The target is a histidine phosphatase family protein from Micromonosporaceae, and the sequence shown may be a single domain of it. The binding site is built largely from helices and loops, and mixes aromatic and aliphatic side chains with polar and charged ones.

Target sequence: MARTLLYLVRHGEQDPALGHSTDGGLSERGRRQADRLGRRLADDVLDHAPQPDEDAVGLRAAVDHFGADSAEDRYELVVTHNFVIGWFVRHVLDAPTWRWMSLNQENCGLTIVRWDTNRPPALVCFNDIGHL

The binder is an 82-residue minibinder, which starts as: GEVVKVDPEFAIIPLSRNAIDSYTVTVKDENGKILHAAHIFDANVIAIDPRFLEKGKTYDLTVTLFDKNGVIEEFELTVEVE

Here is the predicted structure of the unmutated complex.
């Protein structure tokens, strides 16, 4: 049976003057962060997945999707927000529900979660900023 | 104030602004009693500690937003816990 690696990335720093645009909201520093992350991941073949809805129903649906058995190894990338990543990490570690508030990461920090068939999920790394 | 519904397991409220420095939030019950207050840095959503929330109850929040120069906005919300 195969494994799934989920790469969770907090989006780059945003420029408040540009508003909430998903296309052009990054500050100059945010663009540099994204470029450095891109170089870090250049040798990985990752399928981009949409970020989950930011409520308990949406987050549990995303966990079910990424944790589902697969015939092939899967490598997926989600660009999302700080607290969404914290919720996933909290879930993987089976910590008390409120603990997602105590898990913080940098813009373009890298977190990796792994599901292996018939094993509990594992946190491979959290908020790795070696590329920044 | 605005009335917002939240999930007690993942209680977040989007901010109207991005890239603030920090915010304070004060959570009050329906009688005006302060249950909790926090100062949160480096965040673009209002996060509410679910330990202070009960399903089916309503809470009043006072939020103050800060940038590096000081207060930029203050507002109140009413939160309904689902």
């Amino acid at each position: 049976m195969a494994r799934t690696l989920l790469y969770l990335v907090r989006h780059g720093e945003q420029d408040p003057a540009l508003g909430h645009s998903t296309d052009g909201g990054l500050s100059e520093r945010g663009r540099r962060q994204a470029d450095r992350l891109g170089r870090r991941l250049a040798d990985d073949v990752l399928d981009h997945a949409p970020q989950p809805d930011e409520d308990a129903v949406g987050l549990r649906a995303a966990v079910d999707h990424f944790g589902a058995d697969s015939a092939e190894d899967r490598y997926e990338l989600v660009v999302t927000h700080n607290f969404v990543i914290g919720w996933f990490v909290r879930h993987v570690l089976d910590a008390p529900t409120w603990r997602w508030m105590s898990l913080n990461q940098e813009n373009c920090g890298l977190t990796i979660v792994r599901w292996d068939t018939n094993r509990p999920p594992a946190l491979v790394c959290f908020n790795d900023i070696g590329h920044l | 104030g605005e009335v917002v519904k939240v999930d007690p397991e993942f209680a977040i409220i989007p901010l109207s602004r991005n890239a603030i420095d920090s915010y304070t939030v004060t959570v009050k019950d329906e009688n005006g009693k302060i249950l909790h207050a926090a100062h949160i840095f480096d965040a673009n959503v209002i996060a509410i500690d679910p330990r202070f929330l009960e399903k089916g109850k309503t809470y009043d929040l006072t939020v103050t937003l800060f940038d590096k120069n000081g207060v930029i906005e203050e507002f109140e919300l009413t939160v309904e816990v689902e």

Structures and binding outcomes alike are computer predictions, with nothing measured. Every substitution is made in the binder, and each variant is built on and compared with the template, the best design up to that point.

## Variant 1: Arg51Leu

Arg51, in a binder loop, rests against the target's Trp98. The predicted effect of Arg51Leu on binding is detrimental, and the template keeps arginine. No reliable bound structure emerges. Arginine can lay its flat, positively charged end over a tryptophan ring, an interaction that a shorter, neutral leucine probably cannot replace.

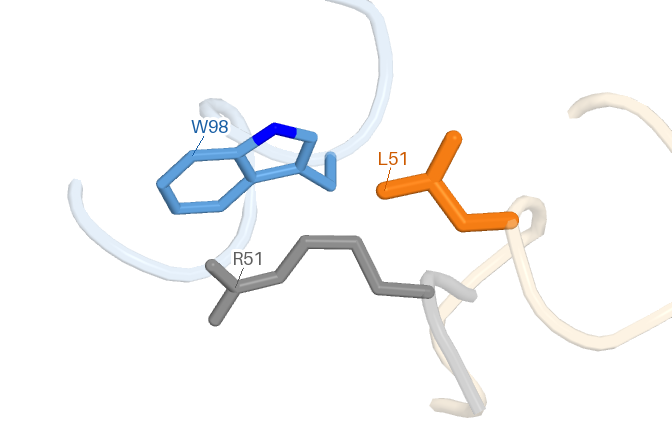
Arg51Leu beside the target's Trp98, with the old side chain in gray, the new one in orange and target residues in blue. These views use one predicted model apiece and draw its polar contacts as dashes; the text goes by what most predictions agree on, which may be fewer bonds.

## Variant 2: Leu53Val

Leu53 is a loop residue with no consistent contact with the target. With Leu53Val, predicted binding goes down, so leucine stays. The placement of the binder becomes uncertain, which the contacts do not explain. The smaller valine may give less support to the neighboring stretch of binder, from Asp49 to Arg51.

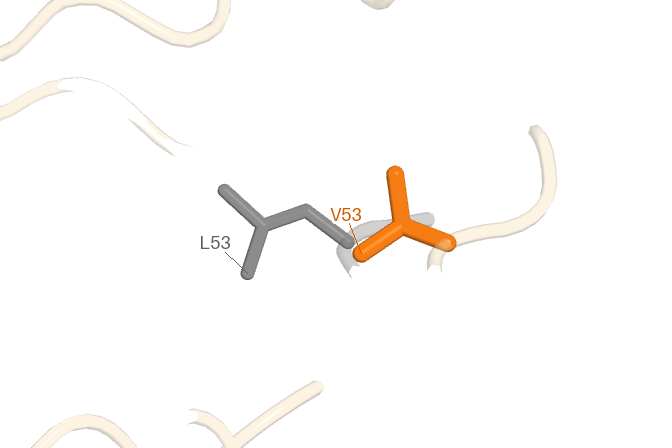
Leu53Val, with no target residue near enough to be drawn.

## Variant 3: Asp7Gln, Phe41Tyr and Ala43Pro

All three positions lie in loops. Asp7 touches the target's Ala56 and hydrogen-bonds to its backbone, Phe41 has no regular partner, and Ala43 sits against the target's Phe83. With these substitutions, the binder is predicted to bind more avidly, and this variant becomes the template.

Gln7 keeps the contacts with Ala56 and adds a hydrogen bond to the backbone of the target's Val57. Tyr41 stays clear of the target, while Pro43 leaves Phe83 and only grazes the target's Arg10. Elsewhere, the binder's Phe10, Asn18 and Ile40 gain contact with the target's Ala56, Gly19 and Phe83, respectively, and the binder's Asp42 loses its salt bridge to Arg10. Glutamine's longer reach may suit the exposed backbone, but the gain cannot be assigned to any one substitution.

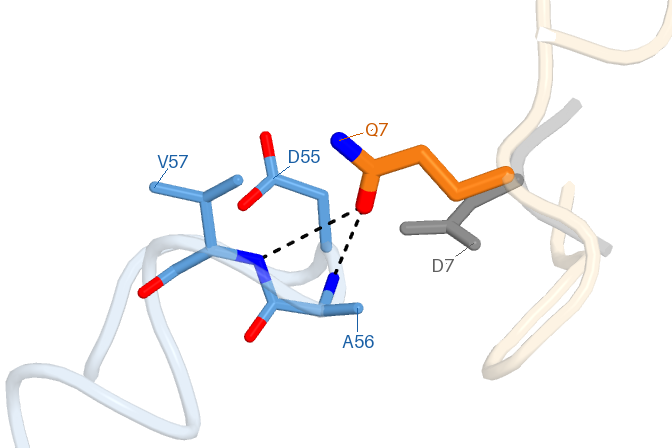
Asp7Gln with the target's Asp55, Ala56 and Val57.

## Variant 4: Pro50Lys

Pro50 lies in a loop against the target's Trp98 and Trp100. Relative to the template, Pro50Lys is predicted to be very detrimental to binding, and it is dropped. The prediction no longer settles on a bound arrangement. Proline offers the tryptophans a compact, nonpolar ring while restraining its own backbone, and a flexible, polar replacement presumably gives up both advantages.

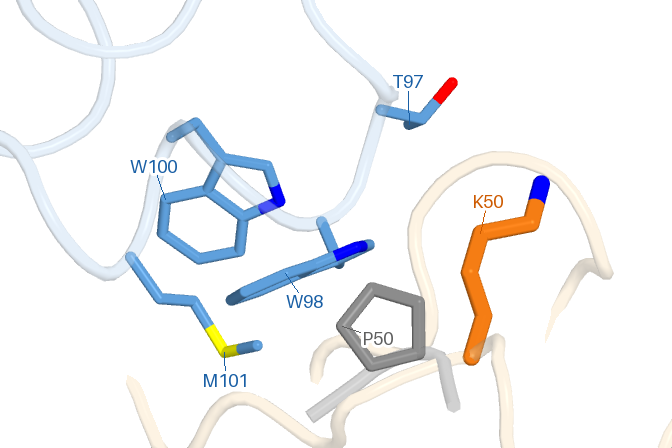
Pro50Lys with the target's Thr97, Trp98, Trp100 and Met101.

## Variant 5: Val45Ala, Pro50Ser and Arg51Leu

Val45, on a binder strand, touches the target's Phe83, while Pro50 meets the target's Trp98 and Trp100, and Arg51 meets Trp98. Together, the substitutions are expected to weaken the complex greatly, and none is kept. There is no dependable structure to inspect. All three remove nonpolar or stacking surface from beside aromatic rings, a plausible cause. Arg51Leu is already unfavorable alone, but the share of each cannot be separated here.

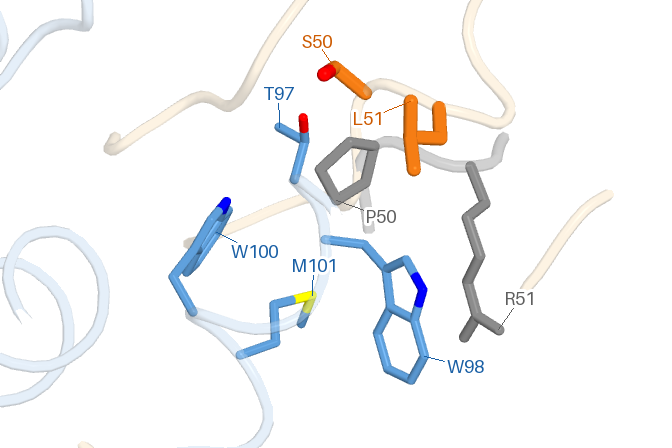
Pro50Ser and Arg51Leu, laid onto the template's pose, with the target's Thr97, Trp98, Trp100 and Met101.

## Variant 6: Glu9Ala, Ile12Tyr and Leu15Phe

The loop residue Glu9 touches the target's Ala56 and Thr97, and its backbone hydrogen-bonds to the target's Trp100. Ile12, on a strand, lies against the target's Glu54 and Trp100, and Leu15, in a loop, just brushes the target's Thr22. These substitutions are computed to make a much looser binder, so the template stands. The variant cannot be placed with confidence. Tyrosine may crowd the space beside Trp100, and alanine offers less surface than glutamate, but any of the three could be responsible.

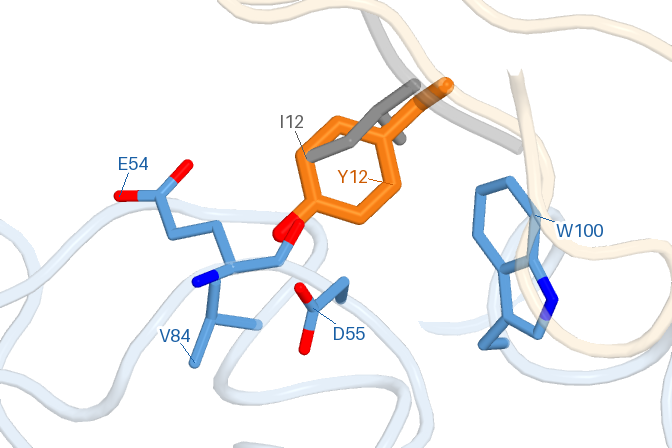
Ile12Tyr, laid onto the template's pose, with the target's Glu54, Asp55, Val84 and Trp100.

## Variant 7: Val45His

From its strand, Val45 contacts only the target's Phe83. The predicted effect of Val45His is strongly favorable, and it enters the template.

His45 hydrogen-bonds to the target's Glu54 and lies against both that residue and the target's His81. The binder's Ile12 also comes into contact with Phe83. This spot is where the target's aromatic surface meets a polar one, and histidine probably suits it by offering a flat ring for packing together with a hydrogen-bond donor for the carboxylate. Neither valine nor alanine can supply that combination.

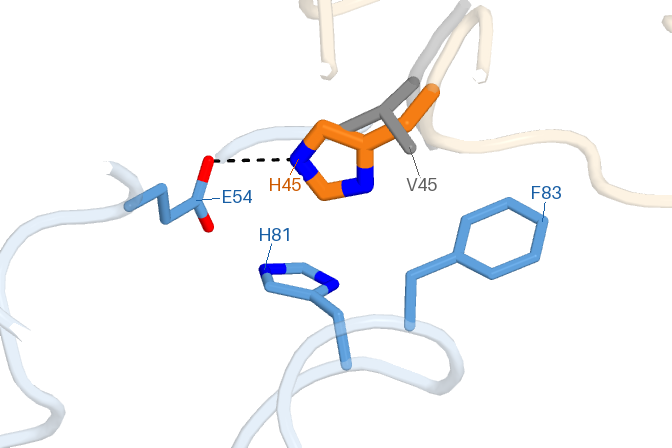
Val45His with the target's Glu54, His81 and Phe83.

## Variant 8: Arg51Glu

Arg51 still leans on the target's Trp98. With Arg51Glu, predicted binding falls sharply, and arginine is retained. No trustworthy complex is obtained. A carboxylate is a poor partner for the electron-rich face of tryptophan, so the result agrees with a preference for a cation here: a neutral side chain is unfavorable, and a negative one appears more so.

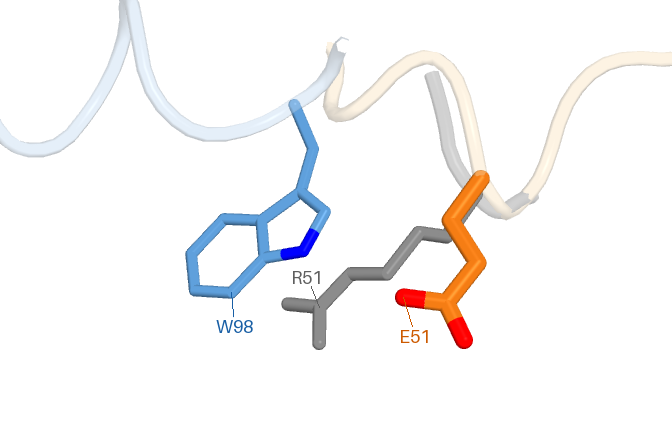
Arg51Glu, laid onto the template's pose, beside the target's Trp98.

## Variant 9: Phe10Gly

Phe10 reaches from a binder loop into a pocket lined by the target's Leu59, Phe83, Val84, Trp87 and Trp100, and also touches the target's Glu54, Asp55 and Ala56. With Phe10Gly, the binder is expected to bind far less avidly, and phenylalanine stays. The bound arrangement becomes unreliable. Glycine would leave this largely hydrophobic pocket empty and loosen the loop, which suggests that the ring is a main anchor.

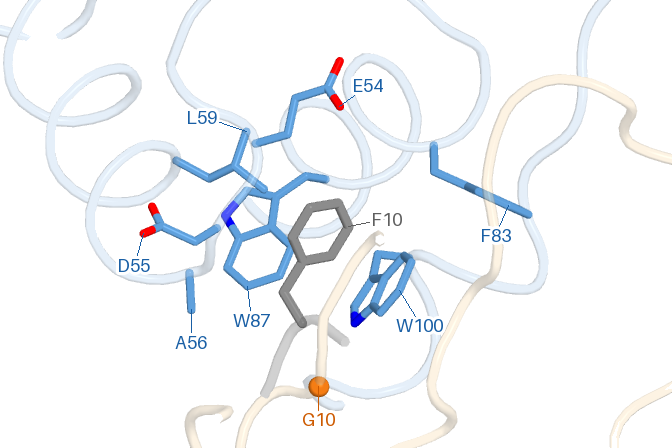
Phe10Gly with the target's Glu54, Asp55, Ala56, Leu59, Phe83, Trp87 and Trp100.

## Variant 10: Leu15Phe, Asn44Lys and Ile48Lys

Of these loop residues, Leu15 now makes no lasting contact, Asn44 hydrogen-bonds to the target's His11 and Gln14 and rests on its His81, and Ile48 skims the target's Trp100 and Met101. The set is predicted to be very detrimental to binding and is not carried forward. No convincing bound structure results. A long lysine may not reproduce the close polar fit of Asn44, and another at position 48 puts charge near a nonpolar patch, although their effects cannot be told apart from that of Leu15Phe.

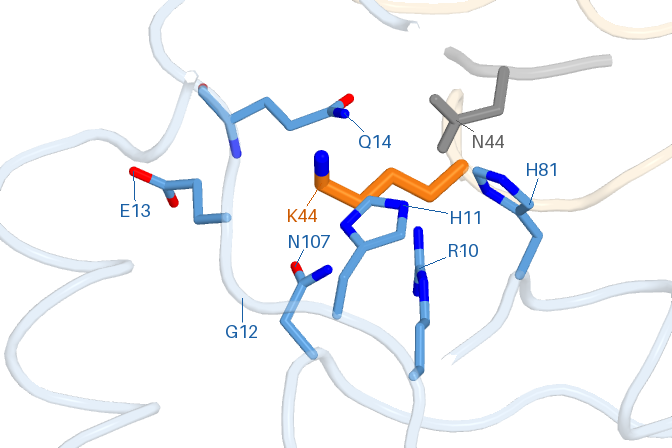
Asn44Lys, laid onto the template's pose, with the target's Arg10, His11, Gly12, Glu13, Gln14, His81 and Asn107.

## Variant 11: Gln7Asp, Ser16Lys and His45Val

Gln7 touches the target's Ala56 and hydrogen-bonds to the backbone there and at Val57. Ser16, in a loop, has no stable contact in this template, and His45 engages the target's Glu54 and His81. The substitutions are expected to weaken the complex considerably, and the template is unchanged.

Asp7 holds on to Ala56 but loses Val57, and Lys16 finds no partner. Val45 returns to the target's Phe83, giving up Glu54 and His81, while the binder's Ile12 loses Phe83. Since Val45His alone brings a large predicted gain, its reversal probably accounts for much of the loss, though the other two substitutions are not isolated.

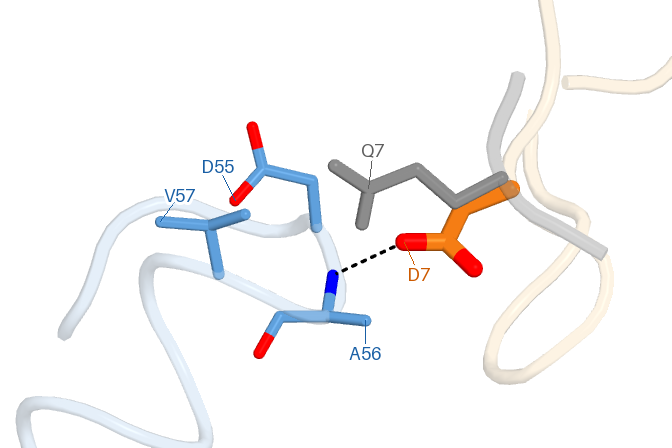
Gln7Asp with the target's Asp55, Ala56 and Val57.

## Variant 12: Ala11Leu

Ala11, in the loop between the binder's Phe10 and Ile12, makes only glancing contact with the target's Trp100. Ala11Leu is predicted to make a much looser binder, so alanine remains. The variant has no well-defined position on the target. So faint a contact hardly explains the result, but a larger side chain may disturb the loop shape that presents Phe10.

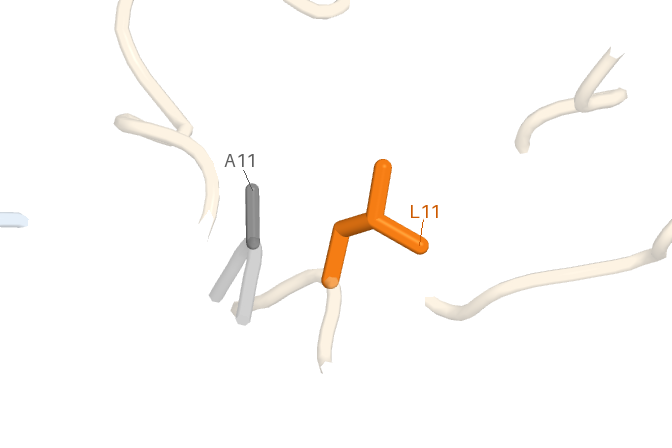
Ala11Leu, with no target residue within drawing range.

## Variant 13: Arg17Phe

The loop residue Arg17 has no persistent contact with the target in this template. The predicted effect of Arg17Phe is detrimental, and arginine is kept. Phe17 makes no regular contact either, so the interface offers no direct explanation. Exchanging a charge for an exposed hydrophobic ring may alter how the loop sits.

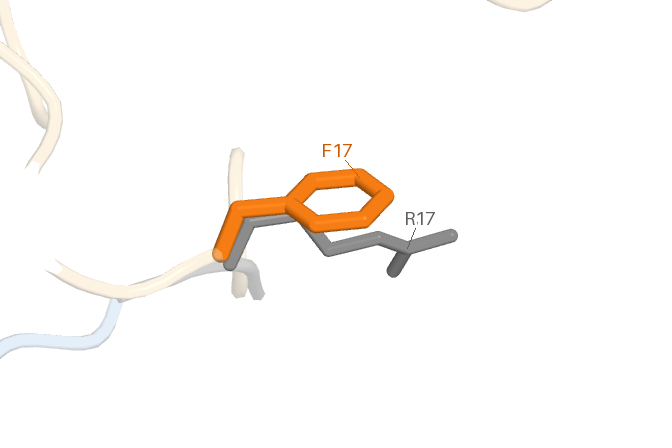
Arg17Phe, with no target residue close enough to show.

## Variant 14: Asn44Gln

Asn44 hydrogen-bonds to the target's His11 and Gln14 and lies against its His81. With Asn44Gln, predicted binding drops steeply, and the substitution is discarded.

Gln44 keeps the bond to Gln14 but loses His11 and His81, and the binder's Asp42 loses a hydrogen bond to the target's Asn82. The amide is the same and the side chain only one methylene longer, so length appears to matter in this polar recess. The still longer lysine of variant 10 fits that reading.

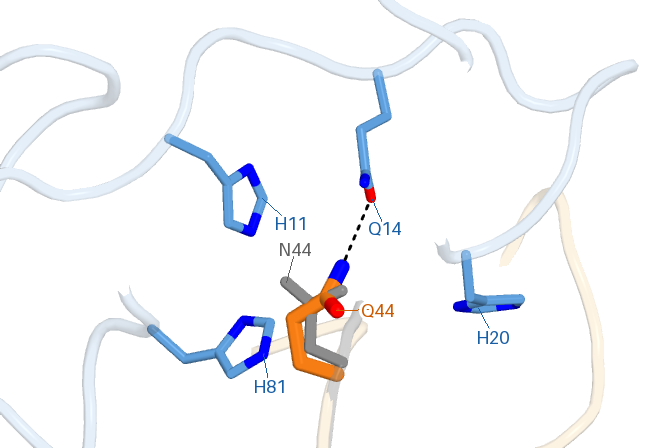
Asn44Gln with the target's His11, Gln14, His20 and His81.

## Variant 15: Leu15Gln

Leu15 sits in a loop without steady contact with the target. With Leu15Gln, the binder is predicted to bind much less avidly, and leucine stays. No credible complex emerges, and lost contacts cannot account for that. Leucine may help hold the binder's loop in shape, a role that would be consistent with both variants containing Leu15Phe, although those carry other substitutions.

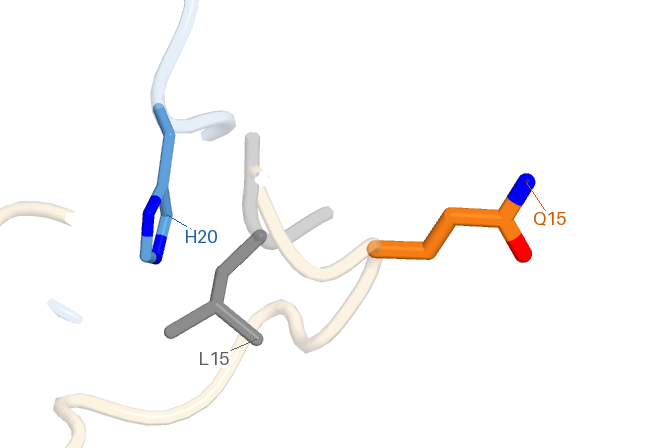
Leu15Gln, laid onto the template's pose, near the target's His20.

## Variant 16: Ser16Arg

Ser16, the next residue in that loop, also lacks a regular partner on the target. Ser16Arg is computed to be beneficial for binding, and it joins the template.

Arg16 forms no steady contact, and the binder loses two hydrogen bonds, from its Asp42 to the target's Asn82 and from its Asn44 to the target's His11. The contacts therefore do not explain the gain. An effect on loop shape or longer-range electrostatics is possible, but variant 11, where Lys16 accompanies other substitutions, cannot show whether positive charge alone helps.

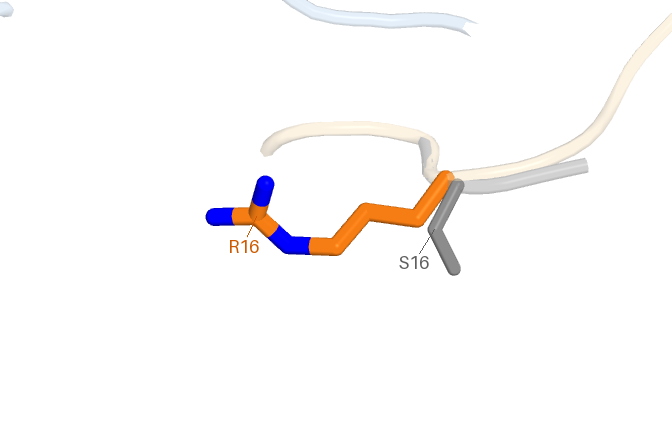
Ser16Arg, with no target residue lying near enough to draw.

## Variant 17: Phe10Tyr

Phe10 occupies the pocket of the target's Leu59, Phe83, Val84, Trp87 and Trp100, next to the target's Glu54 and Asp55. Phe10Tyr is expected to weaken the complex markedly, so phenylalanine is retained.

Tyr10 meets most of the same residues, losing Val84 and gaining the target's Ala56. The binder's Ala19 picks up the target's Pro16, but its Ile12 and Ile40 both lose Phe83. The added hydroxyl finds no hydrogen-bond partner on the target and probably shifts the ring and the packing around it. Taken with Phe10Gly, this suggests a pocket that needs filling, and with a wholly nonpolar group.

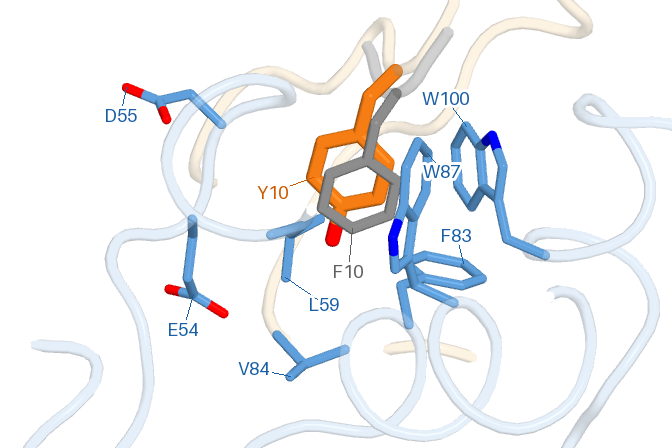
Phe10Tyr with the target's Glu54, Asp55, Leu59, Phe83, Val84, Trp87 and Trp100.

## Variant 18: Ala11Gly

Ala11 only lightly touches the target's Trp100. Ala11Gly is expected to give a far looser binder, and the template keeps alanine. The prediction yields no secure placement. With both a larger and a smaller residue disfavored, the cause may be conformational: alanine could restrain the backbone beside the binder's Phe10 more than glycine does, without the bulk of leucine.

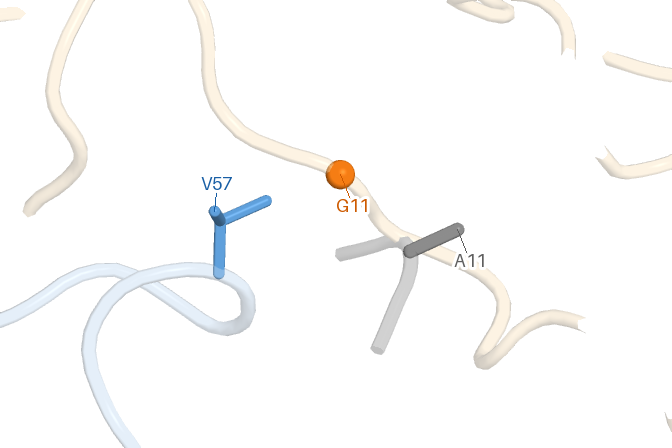
Ala11Gly near the target's Val57.

## The resulting design

The best design overall is variant 16: GEVVKVQPEFAIIPLRRNAIDSYTVTVKDENGKILHAAHIYDPNHIAIDPRFLEKGKTYDLTVTLFDKNGVIEEFELTVEVE

It carries Asp7Gln, Ser16Arg, Phe41Tyr, Ala43Pro and Val45His. It is predicted to bind far better than the starting design, and its interface is modelled with confidence.

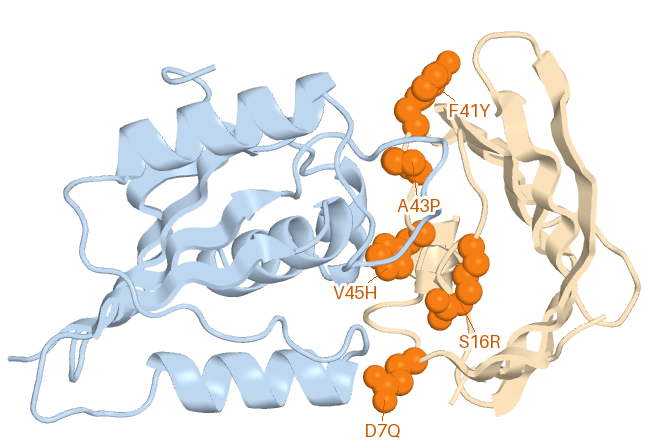
The whole final complex, with the target in pale blue, the binder in pale orange and the side chains that differ from the start as orange spheres.

## What this target wants

The predictions favor phenylalanine at binder position 10, filling the target's pocket of Leu59, Phe83, Val84, Trp87 and Trp100. Around it, the binder's nonpolar Ile12, Ile40 and Ala47 cover Phe83, with Ile12 and Ala47 also meeting Trp100. Against the target's Trp98, the predictions favor a rigid proline at binder position 50 and a cationic arginine at 51.

On the polar side, they favor histidine at binder position 45, bonded to the target's Glu54 and resting on its His81 and Phe83, and the short amide of Asn44 toward the target's Gln14. The binder's Gln7 bonds to the target's backbone at Ala56 and Val57, though its benefit is never isolated. In the final model, the binder's Glu9 pairs with the target's Arg60, and its Arg17 and Asn18 hydrogen-bond to the target's loop at Gly19 and His20. Arginine is favored at binder position 16 for reasons the contacts do not reveal.

The predictions argue against emptying the pocket or adding a hydroxyl to the ring in it, lengthening binder residue 44, replacing Pro50 with a flexible polar residue, and removing or reversing the charge at 51. They also favor leaving the binder's Ala11, Leu15, Arg17 and Leu53 alone, since a side chain that makes little or no contact with the target may still shape the loops that do.